# Nanobody mutations at the surface of a DUF4258 protein

A helical methionine marks this site on a bacterial DUF4258 domain-containing protein, next to strands bearing isoleucines, valines and glutamates. The binder is a 115-residue nanobody. All structures and outcomes here come from computed predictions, not from measurements of affinity.

Target sequence: MIQKSIEQYEVVESIMSGEIIEEYPQDKYSPSCLIYGKTRAGRELHVQVSLPPKVVVITTYPPNPDEWIDGRIRRPK

Starting binder sequence: QLQLVESGGGLVQAGGSMRLSCAASRNVDFLAMGWHRQAPGKQRELVAKILVGLTDMADSVKGRFTISRDNTKNTVYLQMNSLKVEDTAVYYCAAKFSNAGHLYWGQGTQVTVSS

Predicted complex (target, then binder):
């Protein structure tokens, strides 16, 4: 299986078009959240970011449909 | 329940500046927040949004308006510079909770730009 890489502009497009779908106020290192968004080309991405004052992209990946309904709702285990 | 209260609107001459504030009734750390406006006879349009400290501005206001937020005061701001008559509108604060399907709206504040 070939995994398509995620470009920086795709992350920016996803955050700017996206919405917060999970909150992690007790993240060990700093509070963070999970954003669901789409690139202009329609690619669905999750982007985990820390909260202000220093906003950092922690991780990004396309949502796995085995783990997520419509990219937004975490499936029960 | 979320309440949003806008303030700072009024009458201003073209070329002038004005700062709108939107106070939220609860913590805003995980809210997407923004400003929309509705001019007479037109549909409500997005002006600016802020999500986790990242901002996006409508093309019509880029370089003139700035959105910011102060999470310690549960407040979002819209700084409006170089105002034009076409900026005349009711400005609405909006917010969205995580996984919410809809926006929460304030009552709006009138901004009138005179030439």
């Amino acid at each position: 299986m070939i995994q398509k890489s995620i470009e920086q502009y795709e992350v920016v497009e996803s955050i700017m078009s996206g919405e917060i779908i999970e909150e992690y106020p007790q993240d060990k290192y700093s509070p963070s959240c999970l954003i669901y968004g789409k690139t202009r080309a329609g690619r669905e991405l999750h982007v985990q970011v820390s909260l202000p004052p220093k906003v950092v992209v922690i991780t990004t990946y396309p949502p796995n449909p085995d783990e997520w309904i419509d990219g937004r709702i975490r499936r029960p285990k | 329940q979320l309440q949003l209260v806008e303030s700072g609107g009024g009458l201003v001459q073209a070329g002038g500046s004005m700062r709108l504030s939107c106070a939220a009734s609860r913590n805003v750390d995980f809210l997407a927040m923004g400003w929309h406006r509705q001019a007479p006879g037109k549909q409500r349009e997005l002006v600016a949004k802020i999500l986790v400290g990242l901002t996006d501005m409508a093309d019509s206001v880029k370089g003139r308006f700035t959105i910011s937020r102060d999470n310690t005061k549960n407040t979002v701001y819209l700084q409006m510079n170089s105002l034009k008559v076409e900026d005349t509108a009711v400005y609405y604060c909006a917010a969205k909770f995580s996984n919410a399907g809809h926006l929460y709206w304030g009552q709006g504040t009138q901004v009138t730009v005179s030439s």

Residues are numbered sequentially along each chain, not by an antibody scheme. Each candidate is compared with its parent sequence, the best design at that point.

In the starting model, the binder's CDR2 covers a largely nonpolar patch. Its K49 and D56 lie against the methionine, target M16, and K49 also hydrogen bonds to that residue's backbone. Binder L51, V52 and L54 together meet target I15, I20, I35, V49 and L51. In CDR1, F30 rests on target E23, P25, C33 and L51. In CDR3, K96 forms a salt bridge with target E19, while S98 and N99 hydrogen bond along the target strand from I20 to E23.

## CDR2 beside the target helix

The predicted grip of the D56G variant on the target tightens. Binder D56 lies against target M16, whereas the glycine only grazes I15 and M16. Nearby, binder L46 gains contact with M16, binder K49 hydrogen bonds to the backbone of target G18, and binder L51 trades target I20 for G18. Removing a carboxylate from beside a nonpolar side chain plausibly lets this face settle against the helix. D56G enters the parent sequence.

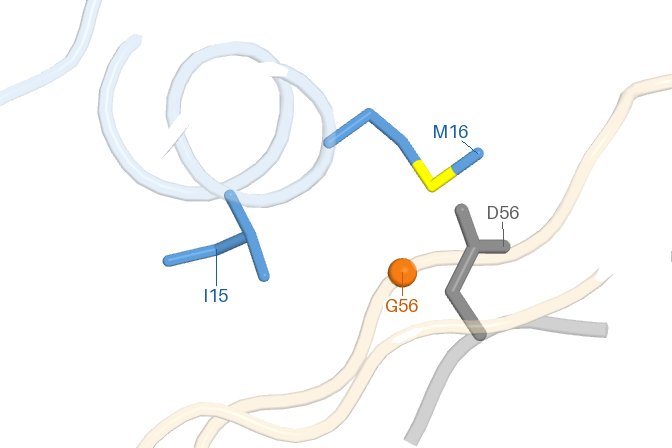
D56G beside target I15 and M16, with the old side chain in gray, the new residue in orange and target residues in blue. These views use one predicted model apiece and draw its polar contacts as dashes; the text follows the consensus of the predictions, so the two can differ.

## CDR1 and the target strands

L31W may render the binder less potent than its parent at binding the target, according to the prediction. Binder L31 just brushes target I20, and the tryptophan finds no lasting contact. Binder L51 picks up target E19 and I20, but in CDR3, S98 loses its hold on target E23 and N99 loses its backbone hydrogen bond with I20. The large ring seems to disturb the neighboring loop while adding no contact of its own.

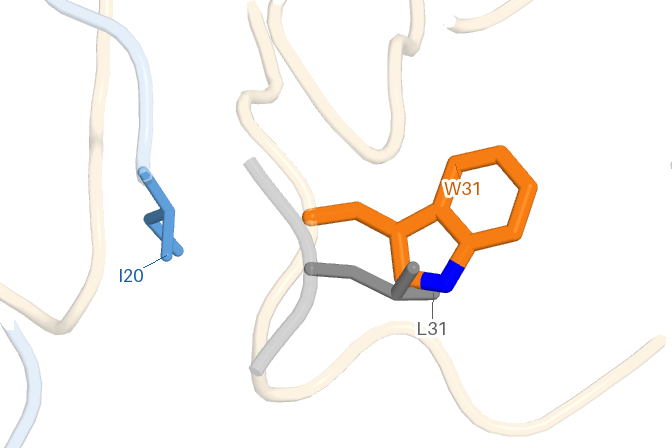
L31W near target I20.

If the binder is given L31I and A32Y together, it is expected to bind the target far worse. Both original residues lightly touch target I20, and the candidate cannot be placed on the target with confidence. A tyrosine may be too large for the space an alanine occupies, but neither mutation is tested alone.

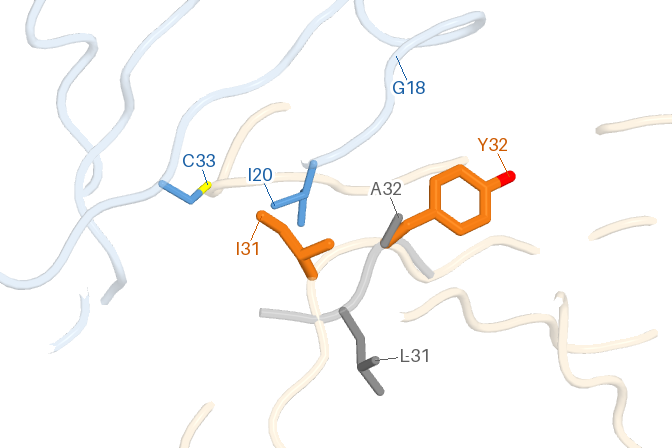
L31I and A32Y laid onto the parent's pose, with target G18, I20 and C33.

Carrying F30L, the binder forms a modelled interaction that roughly matches that of the parent sequence. The leucine keeps none of the ring's contacts with target E23, P25, C33 and L51, and binder S98 loses its hydrogen bond to E23. Among other shifts, binder L31 and L51 close onto target I20, and K49 bonds to the backbone of target I15. These gains may offset the losses, suggesting that the ring is dispensable. The parent retains F30.

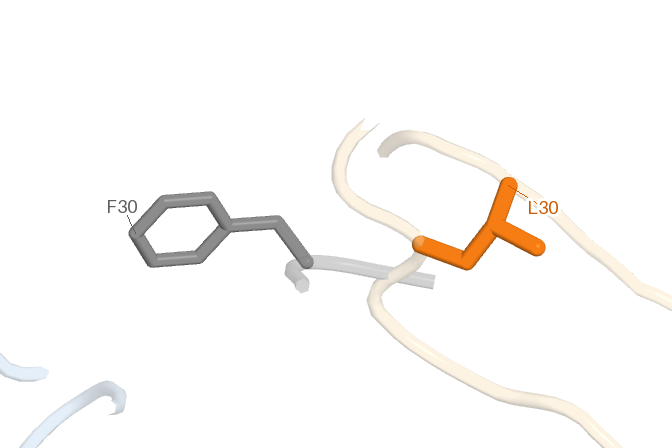
F30L, with the parent binder laid onto the new pose and no target residue near enough to draw.

## CDR2 along the nonpolar patch

The model indicates that L54R weakens the interface. In the parent, binder L54 sits against target I15, V49 and V57. The candidate adopts a different pose, with the arginine against target V56 instead. A charged group is costly to bury among aliphatic side chains, which probably explains why it does not take the leucine's place.

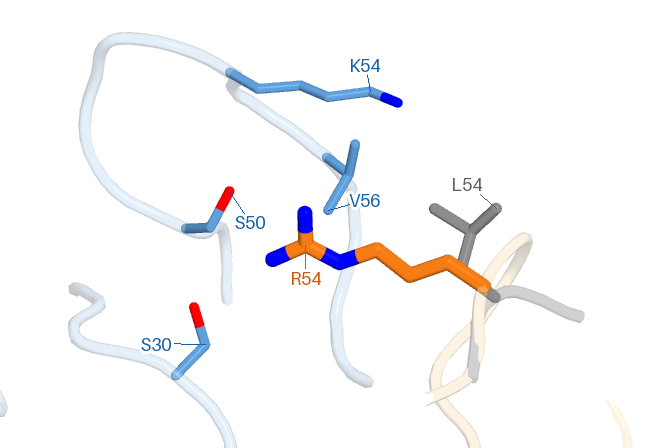
L54R, with the parent binder laid onto the new pose, near target S30, S50, K54 and V56.

The computed grip of the T55W variant neither tightens nor loosens appreciably. Threonine and tryptophan both make only glancing contact with target I15, so the added nonpolar surface appears to go unused.

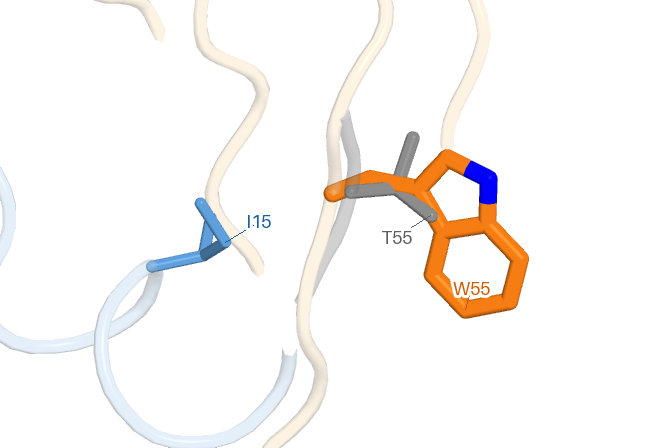
T55W beside target I15.

T55Y is predicted to leave the binder about as potent as its parent at binding the target. The tyrosine also only skims target I15. Binder position 55 thus seems to lie at the rim of the interface, where an aromatic ring has room but little to gain. The parent keeps T55.

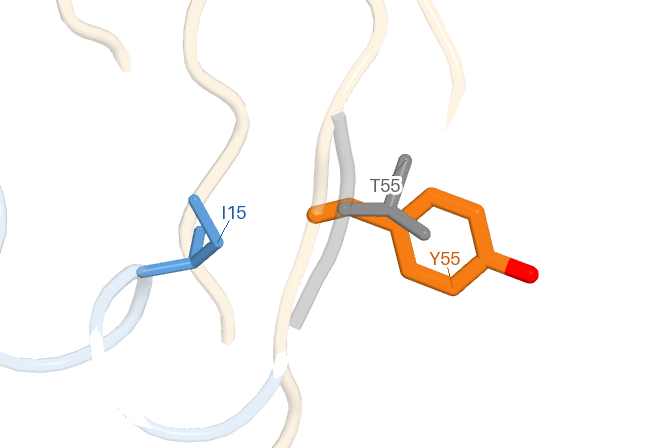
T55Y beside target I15.

## CDR1 and CDR3 around target I20

Given A32S and S98G together, the binder is expected to bind the target better. Binder A32 brushes target I20, while the serine has no persistent contact. Binder S98 lies against target I20 and E23 and hydrogen bonds to E23, which the glycine scarcely reaches.

The gains appear elsewhere: binder L31 and L51 settle on target I20, and K49 bonds to the backbone of target I15, as binder F30 leaves target E23, C33 and L51. The pair may allow a better fit around I20 at the price of a side-chain hydrogen bond. Neither mutation can be credited separately, and both enter the parent sequence.

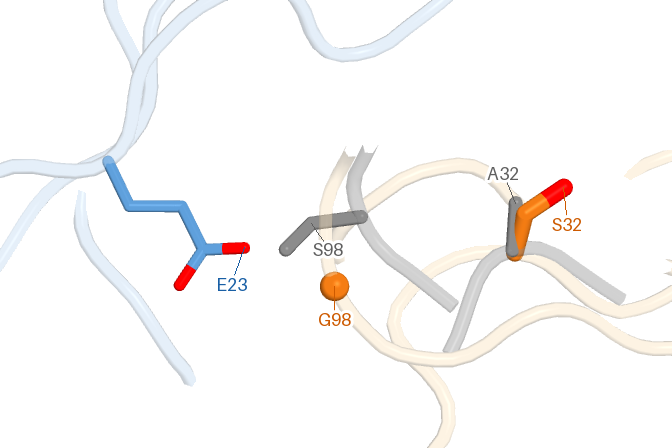
S98G and A32S, with the parent binder laid onto the new pose and target E23 shown.

## CDR2 facing target I15 and M16

With L54S and T55L, the binder forms a predicted interaction far weaker than the parent's. Binder L54 had nestled among target I15, V49, V55 and V57, with T55 only skirting target V12 and I15. No reliable pose emerges for the candidate. Loss of the leucine at 54 is the likelier cause, since position 55 tolerates larger residues, although the pair does not isolate it.

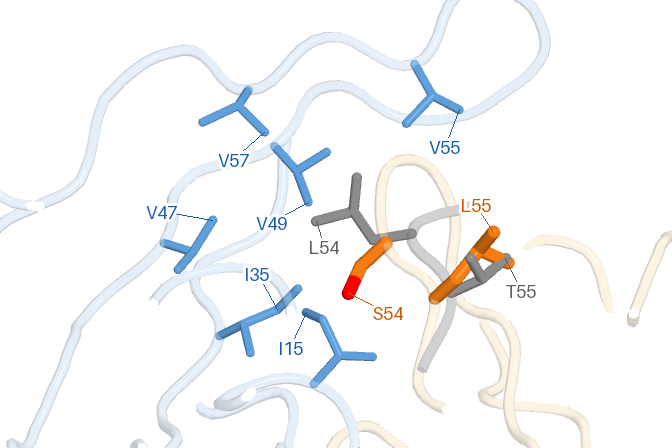
L54S and T55L laid onto the parent's pose, with target I15, I35, V47, V49, V55 and V57.

According to the model, G56N greatly weakens the interface. Binder G56 lies just within reach of target I15 and M16, and with asparagine there the binding geometry becomes uncertain. Asparagine is neutral, so the drawback of the original aspartate is probably more than its charge.

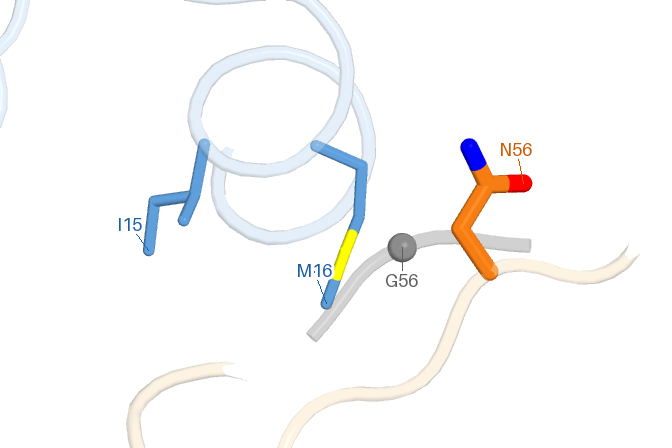
G56N with target I15 and M16.

The predicted grip of the G56M variant loosens sharply. The glycine's light contact with target I15 and M16 again gives way to an uncertain pose. Acidic, neutral polar and nonpolar side chains all fare worse than glycine, suggesting that this position needs its small size or its backbone freedom.

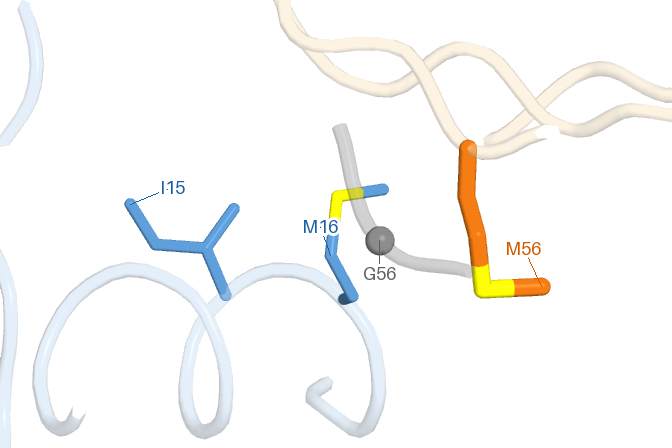
G56M with target I15 and M16.

## Contacts across the target strands

In the prediction, L31N leaves the binder about equally potent at binding the target. The asparagine rests on target I20, as the leucine does. Binder K49 gains contact with target I15, while V52 loses target I35 and N99 loses hydrogen bonds to target I21 and E23. Position 31 apparently accepts a polar residue of similar size more readily than a bulky tryptophan. L31 stays in the parent.

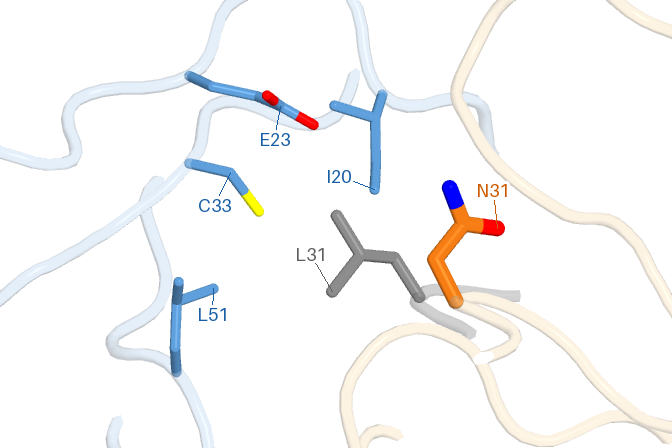
L31N among target I20, E23, C33 and L51.

If the binder receives L51I and G56N, it is expected to bind far worse. Binder L51 covers target G18, I20 and I35. In a shifted pose, the isoleucine meets I15, E19, I20 and I35, and binder N56 presses on target M16. Binder F30 now lies on target E23, P25 and C33, but L31 leaves target I20, L46 leaves target M16, and K49 loses its bond to target I15. G56N is strongly unfavorable alone and could account for the result, so the effect of L51I remains unresolved.

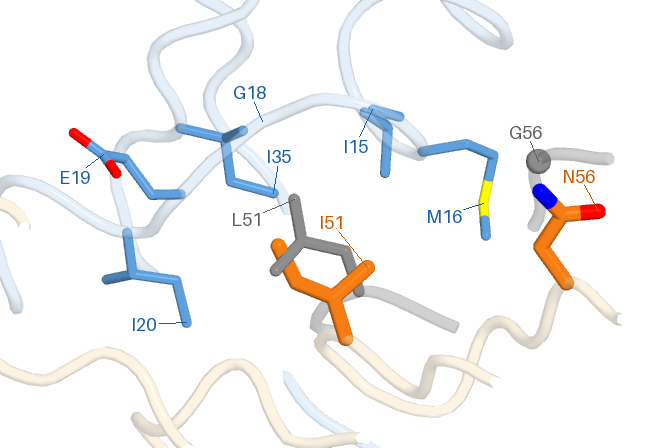
L51I and G56N with target I15, M16, G18, E19, I20 and I35.

Carrying N99L, the binder forms a modelled interaction stronger than that of the parent sequence. The leucine gives up the asparagine's hydrogen bond to the backbone of target I21. It keeps the contacts with I20 and I21 and the backbone hydrogen bond to E23, and now also lies against E23. Binder L31 gains target L51 and K49 gains target I15, while L54 loses target V49. Covering the isoleucines with a nonpolar side chain appears to be worth more than the lost bond. N99L is carried forward.

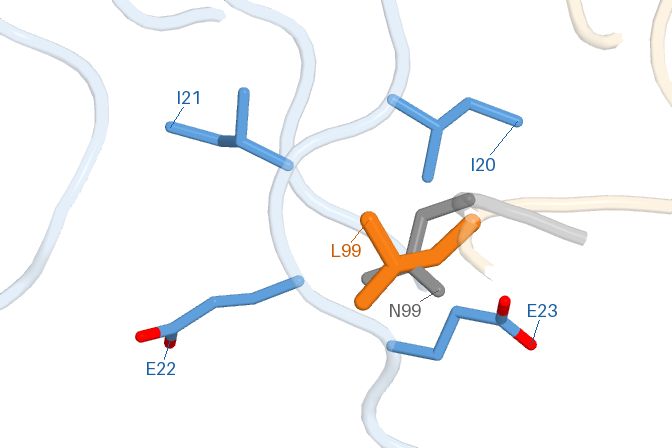
N99L along target I20, I21, E22 and E23.

The model finds that V52L weakens the interface severely. Binder V52 fits among target I20, C33, I35, V49 and L51, and leucine keeps all of these except V49. Binder L31 also parts from target L51, and L99 loses its backbone bond to target E23. The longer side chain may prop the surfaces apart, though these modest contact changes do not fully explain so large a decline.

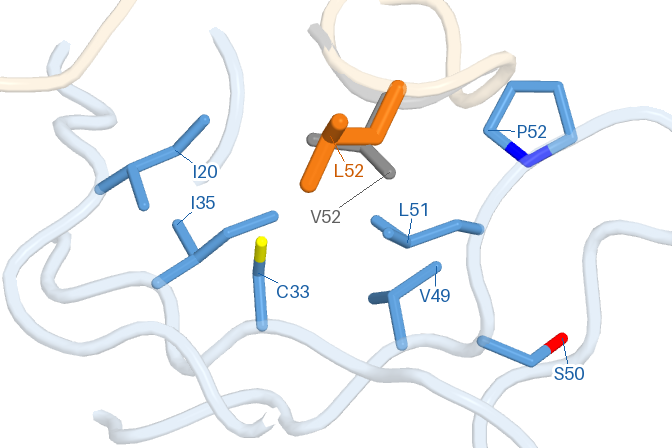
V52L among target I20, C33, I35, V49 and L51.

The computed grip of the L51Y variant loosens greatly. Binder L51 lies over target G18, I20 and I35, and the tyrosine candidate has no dependable pose. A rigid ring with a polar tip is probably too large for this closely fitted nonpolar contact.

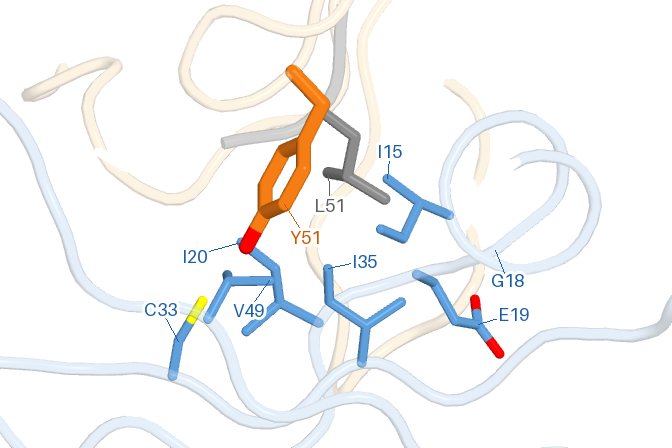
L51Y with target I15, G18, E19, I20, C33, I35 and V49.

## The whole interface

The best design carries A32S, D56G, S98G and N99L. It is predicted to bind far better than the starting nanobody, with moderate confidence in the modelled interface.

Final binder sequence: QLQLVESGGGLVQAGGSMRLSCAASRNVDFLSMGWHRQAPGKQRELVAKILVGLTGMADSVKGRFTISRDNTKNTVYLQMNSLKVEDTAVYYCAAKFGLAGHLYWGQGTQVTVSS

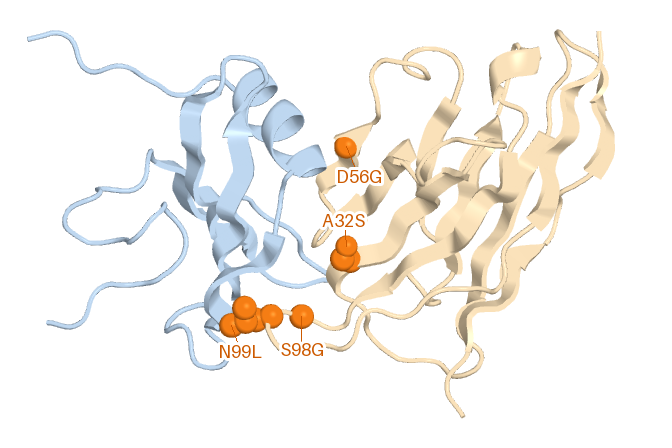
The final complex, with the target in pale blue, the binder in pale orange and the side chains that differ from the start as orange spheres.

The predictions favor closely fitted aliphatic side chains over the target's nonpolar patch. Binder L51 covers target G18, I20 and I35, V52 sits among target I20, C33, I35, V49 and L51, and L54 meets target I15 and V57. Binder L99 and L31 extend this cover around target I20, with leucine preferred to asparagine at 99 and either accepted at 31.

At the helix, binder L46 rests on target M16, and K49 hydrogen bonds to the backbone of target I15, M16 and G18. Binder D59 forms a salt bridge with target R40, which also has the like charge of binder K62 nearby. None of these binder positions is tested by mutation.

The predictions also favor glycine at binder position 56 and, as a pair, serine at 32 with glycine at 98, while positions 30 and 55 tolerate the replacements tried. They argue against adding a side chain at 56, enlarging 51 or 52, placing a charged or polar residue at 54, and introducing a bulky aromatic at 31 or possibly 32.